# Editing a nanobody against a pentapeptide repeat-containing protein

Target, a pentapeptide repeat-containing protein from Gloeobacterales: MQQPLAFDVRAFAARFLAQPAPDRLRTLQQLGLSRYSLFLTQMALTPANIVVAARFLGNPDRVKFPDLRGVELAGLDLSGVNWIRGDLSSADLHHCKLIRADLLFVRFDRANLSGADLGGATLNETRWSGTLVDGCHFGTGHGLTAAQRYDLQARGGQFAKGDFANAQP

Starting nanobody, numbered sequentially along the chain: QVKLQESGGGLVQPGGSLRLSCASSVPLSRFNAFGWYRQAPGKQRELVAGIIGKSFTLYADSVKGRFTISRDDAKNTVFLQMNSLTTEDTAVYYCNAYKYVRGKEQNYWGQGTQVTVSS

Predicted starting complex, target first:
């Protein structure tokens, strides 16, 4: 039984998150994780983010889709991020820019997206159980069902009228 | 049946050098990470050096700049180069290999090798 003695992946995650973005990118390239560099190089060093980063660093061959449960990314510009099939349950994403992000099949259960900007994002098959969306800008809500649109709007989500939600000609 | 065998320990004078080896019975590529730990009499086992992948390393402050962890995949061996040794480095040194398998962390340990730094 090796229960009390285990390799300390979280110490490595803390070191990774303490490094500047170019050093993080180099590590991610060596581990085959560069597809996730947009958010992994911007993540702040916090206790929650150490747990999240450890999921990637401790098992890089098994990271098929991003497990970002509980991640703290508030206020970051993550526009264009590819989170297809990602789990963002309980994530703190308030005031994030997720403009034109690919969010197909993403779980946002209990996440905080208050004040976030999802203009132009692909939202097909997303899950929103218990998600905070007050002041969240959905643009035209591409990919949401009518029922989802009305539910998110009732929770304070904001939708553009017609095709001009993104406001950029 | 993973087996790790340390070697290269022994008695050395202060200021000297030793290189510890950790031979693996299987290719190193089957693991995600490796570490060297040490345990001095009356103290808890502590991480000395670790490596994730080919080059992402971490060192204890007490050995930084003096010790270097490396791996040689062709020899199935992980090394710890120890330079500028002091009596504070006297301990049993343990090799560790880490792998995540089917939702569980797997840790493999060698039996340890004694390093004694004494005049």
């Amino acid at each position: 039984m090796q229960q009390p003695l285990a390799f300390d992946v979280r110490a490595f995650a803390a070191r990774f998150l303490a490094q500047p973005a170019p050093d993080r990118l180099r590590t991610l390239q060596q581990l085959g994780l560069s597809r996730y560099s947009l958010f992994l190089t911007q993540m702040a060093l916090t206790p929650a983010n150490i747990v999240v980063a450890a999921r990637f660093l401790g098992n890089p061959d098994r990271v098929k889709f991003p497990d970002l449960r509980g991640v703290e990314l508030a206020g970051l510009d993550l526009s264009g991020v590819n989170w297809i099939r990602g789990d963002l349950s309980s994530a703190d994403l308030h005031h994030c820019k997720l403009i034109r992000a690919d969010l197909l099949f993403v779980r946002f259960d209990r996440a905080n997206l208050s004040g976030a900007d999802l203009g132009g994002a692909t939202l097909n098959e997303t899950r929103w159980s218990g998600t905070l969306v007050d002041g969240c800008h959905f643009g035209t809500g591409h990919g949401l069902t009518a029922a989802q649109r009305y539910d998110l709007q009732a929770r304070g989500g904001q939708f553009a009228k017609g095709d001009f939600a993104n406001a950029q000609p | 049946q993973v087996k790790l065998q340390e070697s290269g320990g022994g008695l050395v004078q202060p200021g000297g050098s030793l290189r510890l080896s950790c031979a693996s019975s299987v290719p190193l590529s089957r693991f995600n990470a490796f570490g060297w730990y040490r345990q001095a009499p009356g103290k808890q086992r502590e991480l000395v050096a670790g490596i994730i992948g080919k080059s992402f390393t971490l060192y204890a402050d007490s050995v930084k700049g003096r010790f270097t962890i490396s791996r040689d995949d062709a020899k199935n061996t992980v090394f710890l180069q120890m330079n500028s040794l002091t009596t504070e480095d006297t301990a049993v040194y343990y090799c560790n290999a880490y792998k995540y398998v089917r939702g569980k962390e797997q840790n493999y340990w060698g039996q340890g090798t004694q390093v004694t730094v004494s005049s």

Every structure and binding outcome here comes from computation rather than experiment.

## Trial 1: A33W/F56W

Checked in silico, A33W/F56W looked like a major downgrade. In the starting binder, A33 in CDR1 rested against target F7, while F56 in CDR2 nestled among target F12, R15, F16 and T27. The variant could not be placed reliably, perhaps because one or both tryptophans were too bulky.

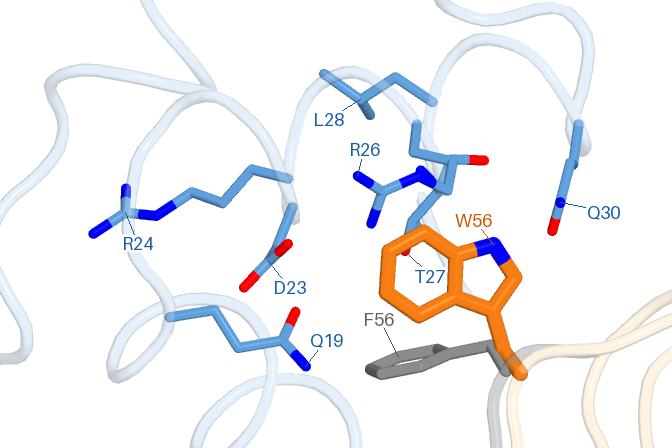
F56W laid onto the earlier pose near target Q19, T27 and Q30, with the old side chain gray, the new one orange and target residues blue. Only one of the repeated predictions is pictured each time, with dashes for its possible hydrogen bonds; the text goes by what most predictions agree on, which may be fewer bonds.

## Trial 2: N32T/E105Y

Carrying N32T/E105Y, the binder was predicted to bind more weakly than the incumbent, still the starting design. Binder T32 firmed up a faint contact with target P60, and Y105 in CDR3 grazed target G58 instead of A6. Binder Y98 also gained a hydrogen bond to the G58 backbone, so the contacts did not explain the decline.

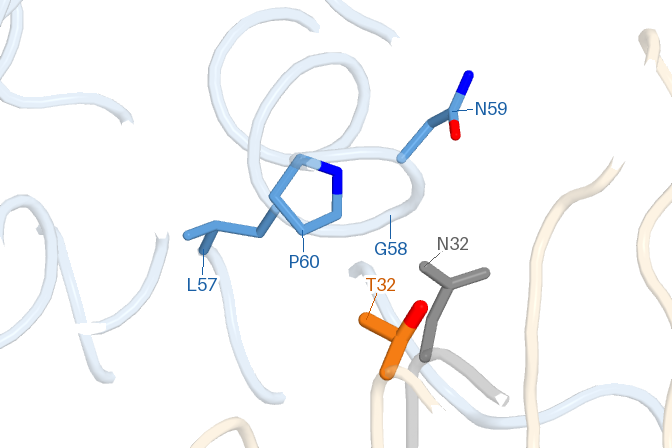
N32T beside target G58, N59 and P60.

## Trial 3: N107E

The predicted affinity of N107E came out far behind the incumbent's, with no dependable pose. Binder N107 in CDR3 had lain against target A6 and hydrogen-bonded to the F7 backbone. Glutamate is longer, charged and cannot donate a side-chain hydrogen bond, any of which could have spoiled that fit.

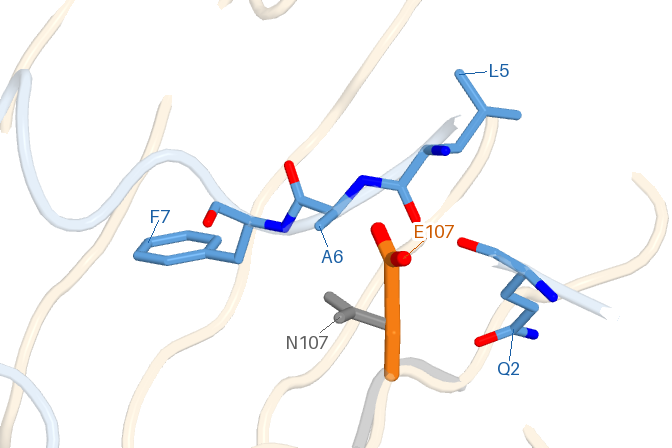
N107E laid onto the earlier pose near target L5, A6 and F7.

## Trial 4: N32R/I52L

N32R/I52L looked like an upgrade in silico and became the incumbent. Where asparagine had only brushed the target, binder R32 hydrogen-bonded to the L57 backbone and leaned on P60. In CDR2, L52 kept target F12 and L31 but exchanged F7 for L57. Arginine's reach and leucine's different branching could each have helped.

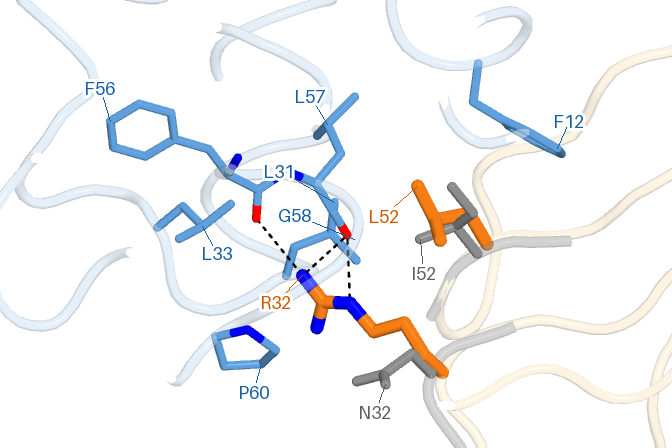
N32R/I52L among target F12, L31, L57 and P60.

## Trial 5: R32S

With R32S, the modelled interaction was weaker than the incumbent's. Serine merely skimmed target G58, giving up the L57 hydrogen bond and the P60 contact, and binder Y98 lost touch with target V9. This single edit supported a real contribution from arginine, probably through its length and hydrogen-bonding tip.

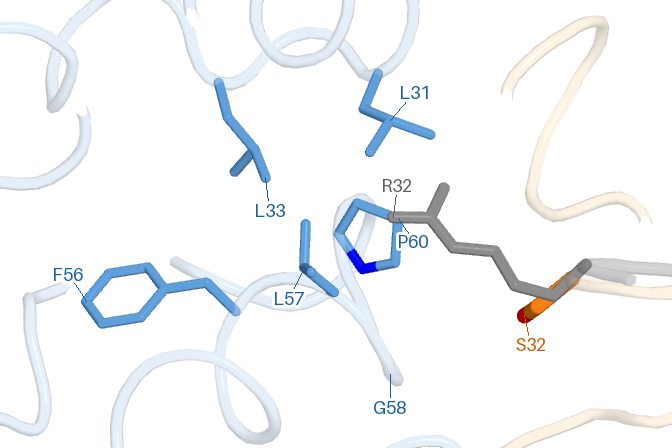
R32S near target L57, G58 and P60.

## Trial 6: L58F/N96M

The computed affinity of L58F/N96M fell behind the incumbent's. Binder F58 in CDR2 met the same target residues as leucine had: A11, F12 and R15. M96 in CDR3 pressed more closely on target F7, but binder Y98 lost V9. The larger side chains may have crowded the interface, though neither was tested alone.

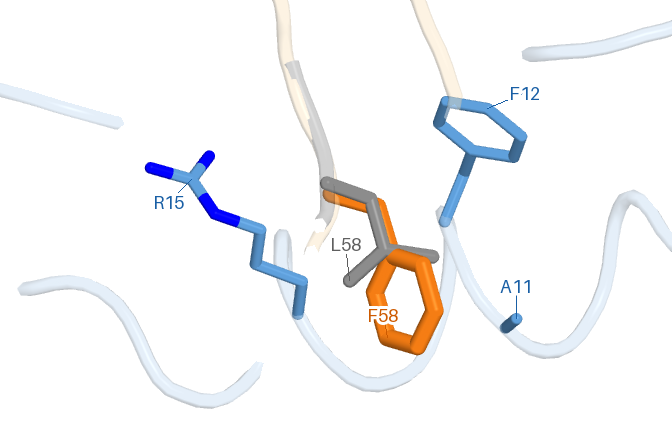
L58F against target A11, F12 and R15.

## Trial 7: I51V

Checked in silico, I51V looked like a wash and was not kept. Both side chains at this CDR2 position only grazed target F12, so removing one carbon apparently mattered little.

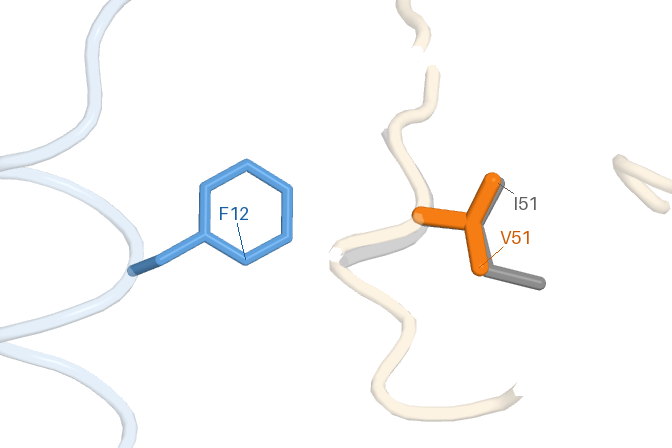
I51V near target F12.

## Trial 8: I51F

Carrying I51F, the binder was expected to hold the target less tightly than the incumbent did. The ring added only a glancing contact with target F7 to that with F12. Since valine had been tolerated, the extra bulk may have disturbed the binder's own packing.

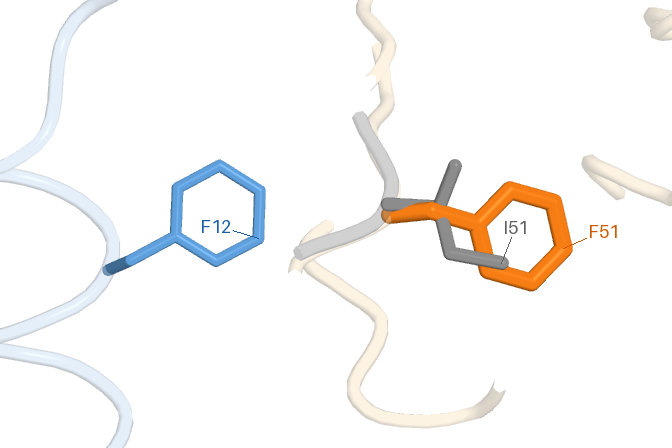
I51F near target F12.

## Trial 9: F34Y

The predicted affinity of F34Y came out even with the incumbent's, and the edit was dropped. Either ring at this CDR1 position made only marginal contact with target F7, and the added hydroxyl found no target partner.

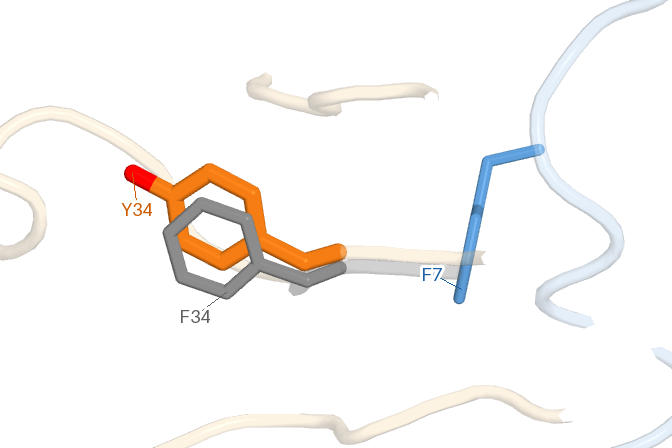
F34Y near target F7.

## Trial 10: A33G/L58I

In silico, A33G/L58I looked like an improvement, and it became the incumbent. Binder G33 eased away from target F7, while binder L52 regained contact with that ring. I58 retained target A11, F12 and R15, although binder T57 lost a backbone hydrogen bond to R15. Closer nonpolar packing may have outweighed that loss, but neither edit could be credited separately.

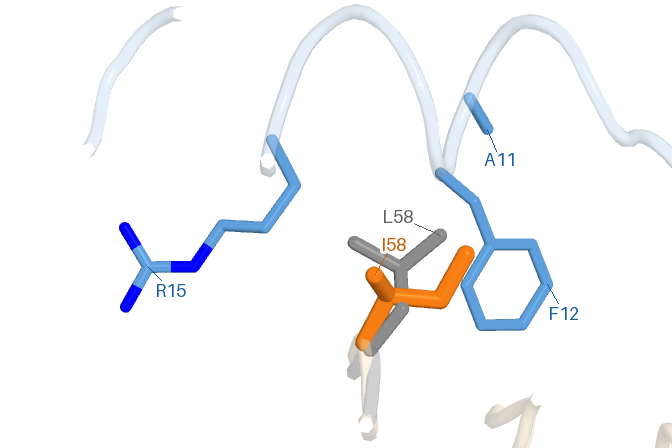
L58I against target A11, F12 and R15.

## Trial 11: Y100V

With Y100V, the binder formed a stronger predicted interaction and replaced the incumbent. Valine in CDR3 lay against target N59 as tyrosine had, and binder G103 gained a backbone hydrogen bond to N59. The smaller side chain plausibly let the loop settle closer.

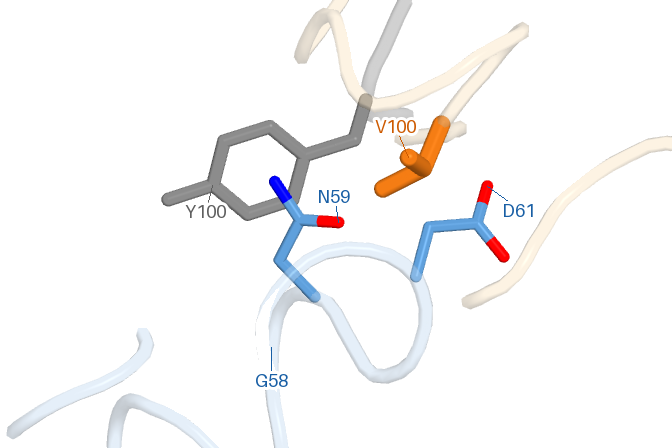
Y100V beside target G58, N59 and D61.

## Trial 12: R32W/Y98F

The modelled affinity of R32W/Y98F trailed the incumbent's. Binder W32 kept target P60 but lost the hydrogen bond to L57. F98 in CDR3 kept target F7 and V9 but, lacking tyrosine's hydroxyl, lost G58 and the hydrogen bond to its backbone. Binder G103's bond to target N59 also vanished. Nonpolar contact apparently could not replace these polar links.

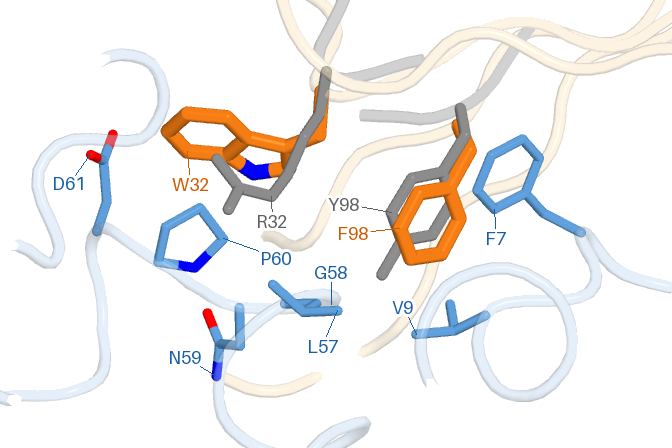
R32W/Y98F near target F7, V9, L57, G58 and P60.

## Trial 13: F34Y/F56Y

Checked in silico, F34Y/F56Y looked like a steep downgrade. Binder Y34 still only skimmed target F7. Y56 hydrogen-bonded to the backbone of target F12 and F16 but no longer packed against F16. Binder L52 also lost target L31, and G103 its bond to target N59.

F34Y alone had been neutral in an earlier incumbent, so suspicion fell on Y56. Its hydroxyl may have been costly to fit into a largely nonpolar site, despite the new bonds.

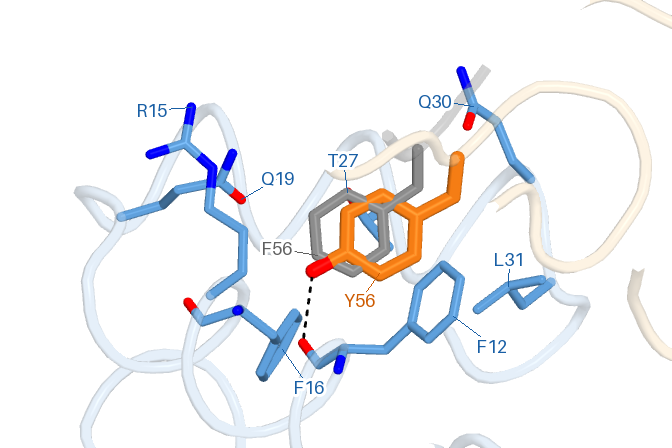
F56Y among target F12, R15, F16 and T27.

## Trial 14: R32E/G103L

Carrying R32E/G103L, the binder had a weaker predicted interaction than the incumbent and adopted a different pose. Binder E32 left target L57 and P60 for R35 and N82, hydrogen-bonding to the latter. G103's backbone bonds to target N59, D61 and R62 gave way to leucine contacts with target K64 and F65. Either edit could have caused the shift.

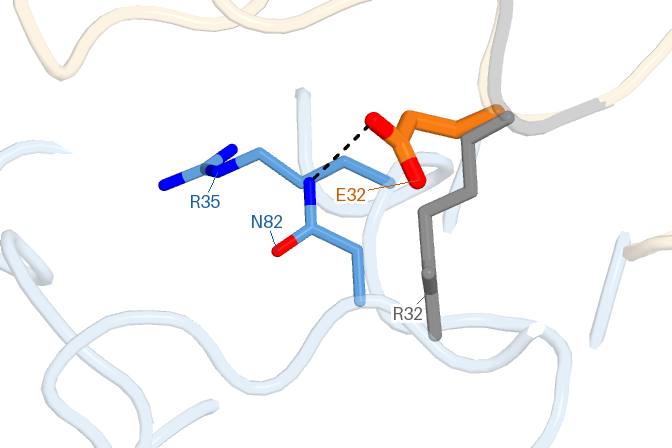
R32E near target R35 and N82, with the old binder laid onto the new pose.

## Trial 15: G103K

The computed affinity of G103K came out level with the incumbent's, so glycine stayed. Lysine preserved the backbone hydrogen bond to target N59 and replaced those to D61 and R62 with packing, apparently an even trade.

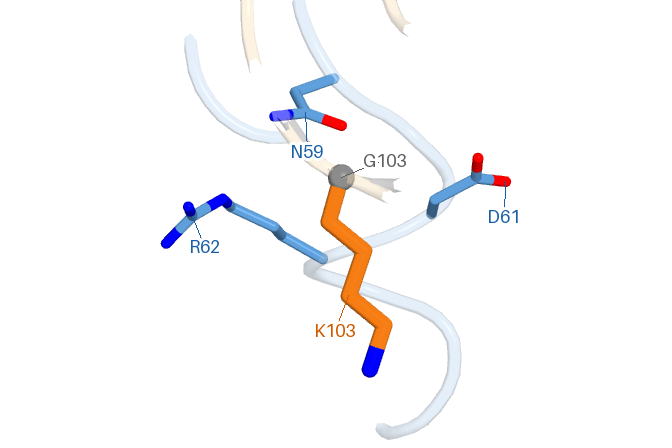
G103K beside target N59, D61 and R62.

## Trial 16: G53V/Y98F

G53V/Y98F looked much worse than the incumbent in silico. Binder V53 in CDR2 pressed on target L31, which glycine had only brushed, and binder L52 lost that contact. F98 again lost target G58. Binder R32 swapped its L57 hydrogen bond for a salt bridge with target D61, and binder N107 gained packing on F7. These gains did not compensate, perhaps because valine had wedged the neighbouring contacts apart.

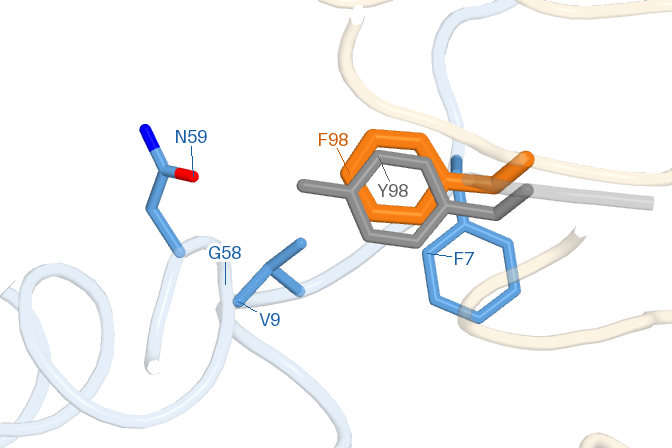
Y98F near target F7, V9 and G58.

## Trial 17: G33Q/E105D

With G33Q/E105D, predicted binding was far weaker than the incumbent's, and no trustworthy pose emerged. Binder G33 had sat just off target F7, and E105 had hydrogen-bonded to target N59. Glutamine may have been too large there, or aspartate too short.

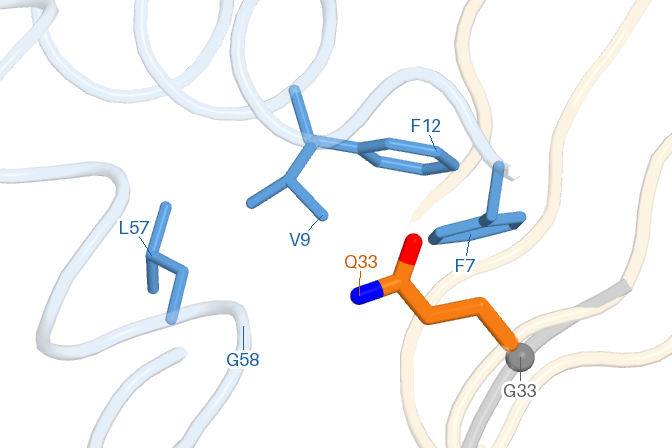
G33Q laid onto the earlier pose near target F7, V9, F12 and L57.

## Trial 18: L52V/G103R

The predicted affinity of L52V/G103R came out far behind, again without a reliable pose. Binder L52 had bridged target F7, F12, L31 and L57, and G103 had bonded to target N59, D61 and R62. Since lysine had been tolerated at 103, valine's shorter reach was a plausible cause, though arginine could not be excluded.

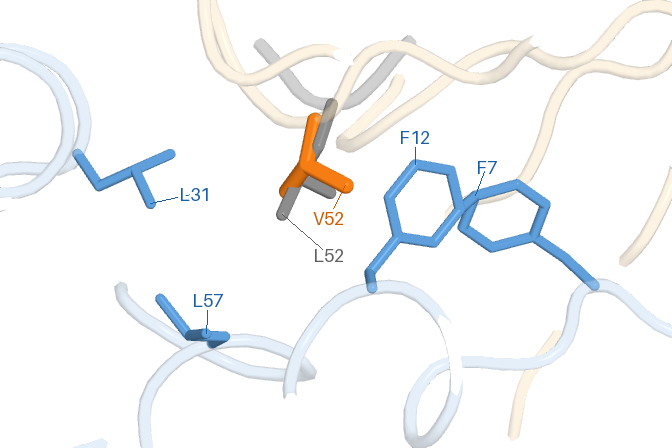
L52V among target F7, F12, L31 and L57.

## What the predictions favor

The best design came from trial 11 and carried N32R/A33G/I52L/L58I/Y100V. It was predicted to bind far better than the start, with a confidently modelled interface.

Final sequence: QVKLQESGGGLVQPGGSLRLSCASSVPLSRFRGFGWYRQAPGKQRELVAGILGKSFTIYADSVKGRFTISRDDAKNTVFLQMNSLTTEDTAVYYCNAYKVVRGKEQNYWGQGTQVTVSS

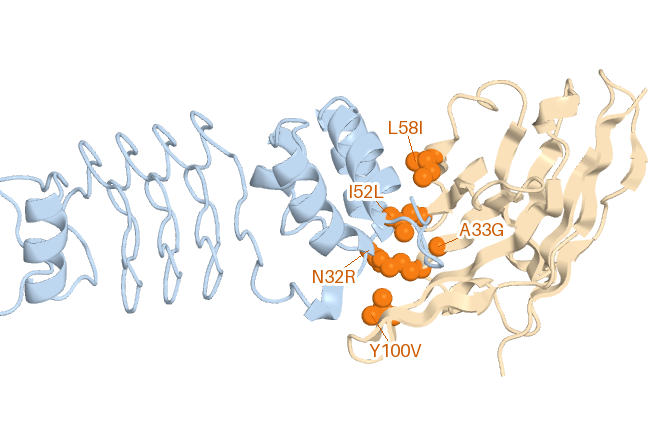
The final complex, with the target pale blue, the binder pale orange and side chains that differ from the start as orange spheres.

The predictions favored close-fitting nonpolar side chains in CDR2: leucine at binder position 52 for target F7, F12, L31 and L57, phenylalanine at 56 for target F12, R15, F16 and T27, and isoleucine at 58 for target A11, F12 and R15. Glycine at binder positions 33 and 53 appeared to leave room for this packing.

Around that core, they favored hydrogen bonds to the target's backbone: binder R32 to L57, Y98 to G58 and N107 to F7, with framework Y37 and W109 bonding to target D8 and L5. A compact valine at binder position 100 seemed to help the backbone at 103 reach target N59, which binder E105 also engaged.

Single edits argued against serine at binder position 32, phenylalanine at 51 and glutamate at 107. Paired edits cautioned, less conclusively, against added bulk at 33, 53 or 58, tyrosine or tryptophan at 56, shortening L52 and removing the Y98 hydroxyl.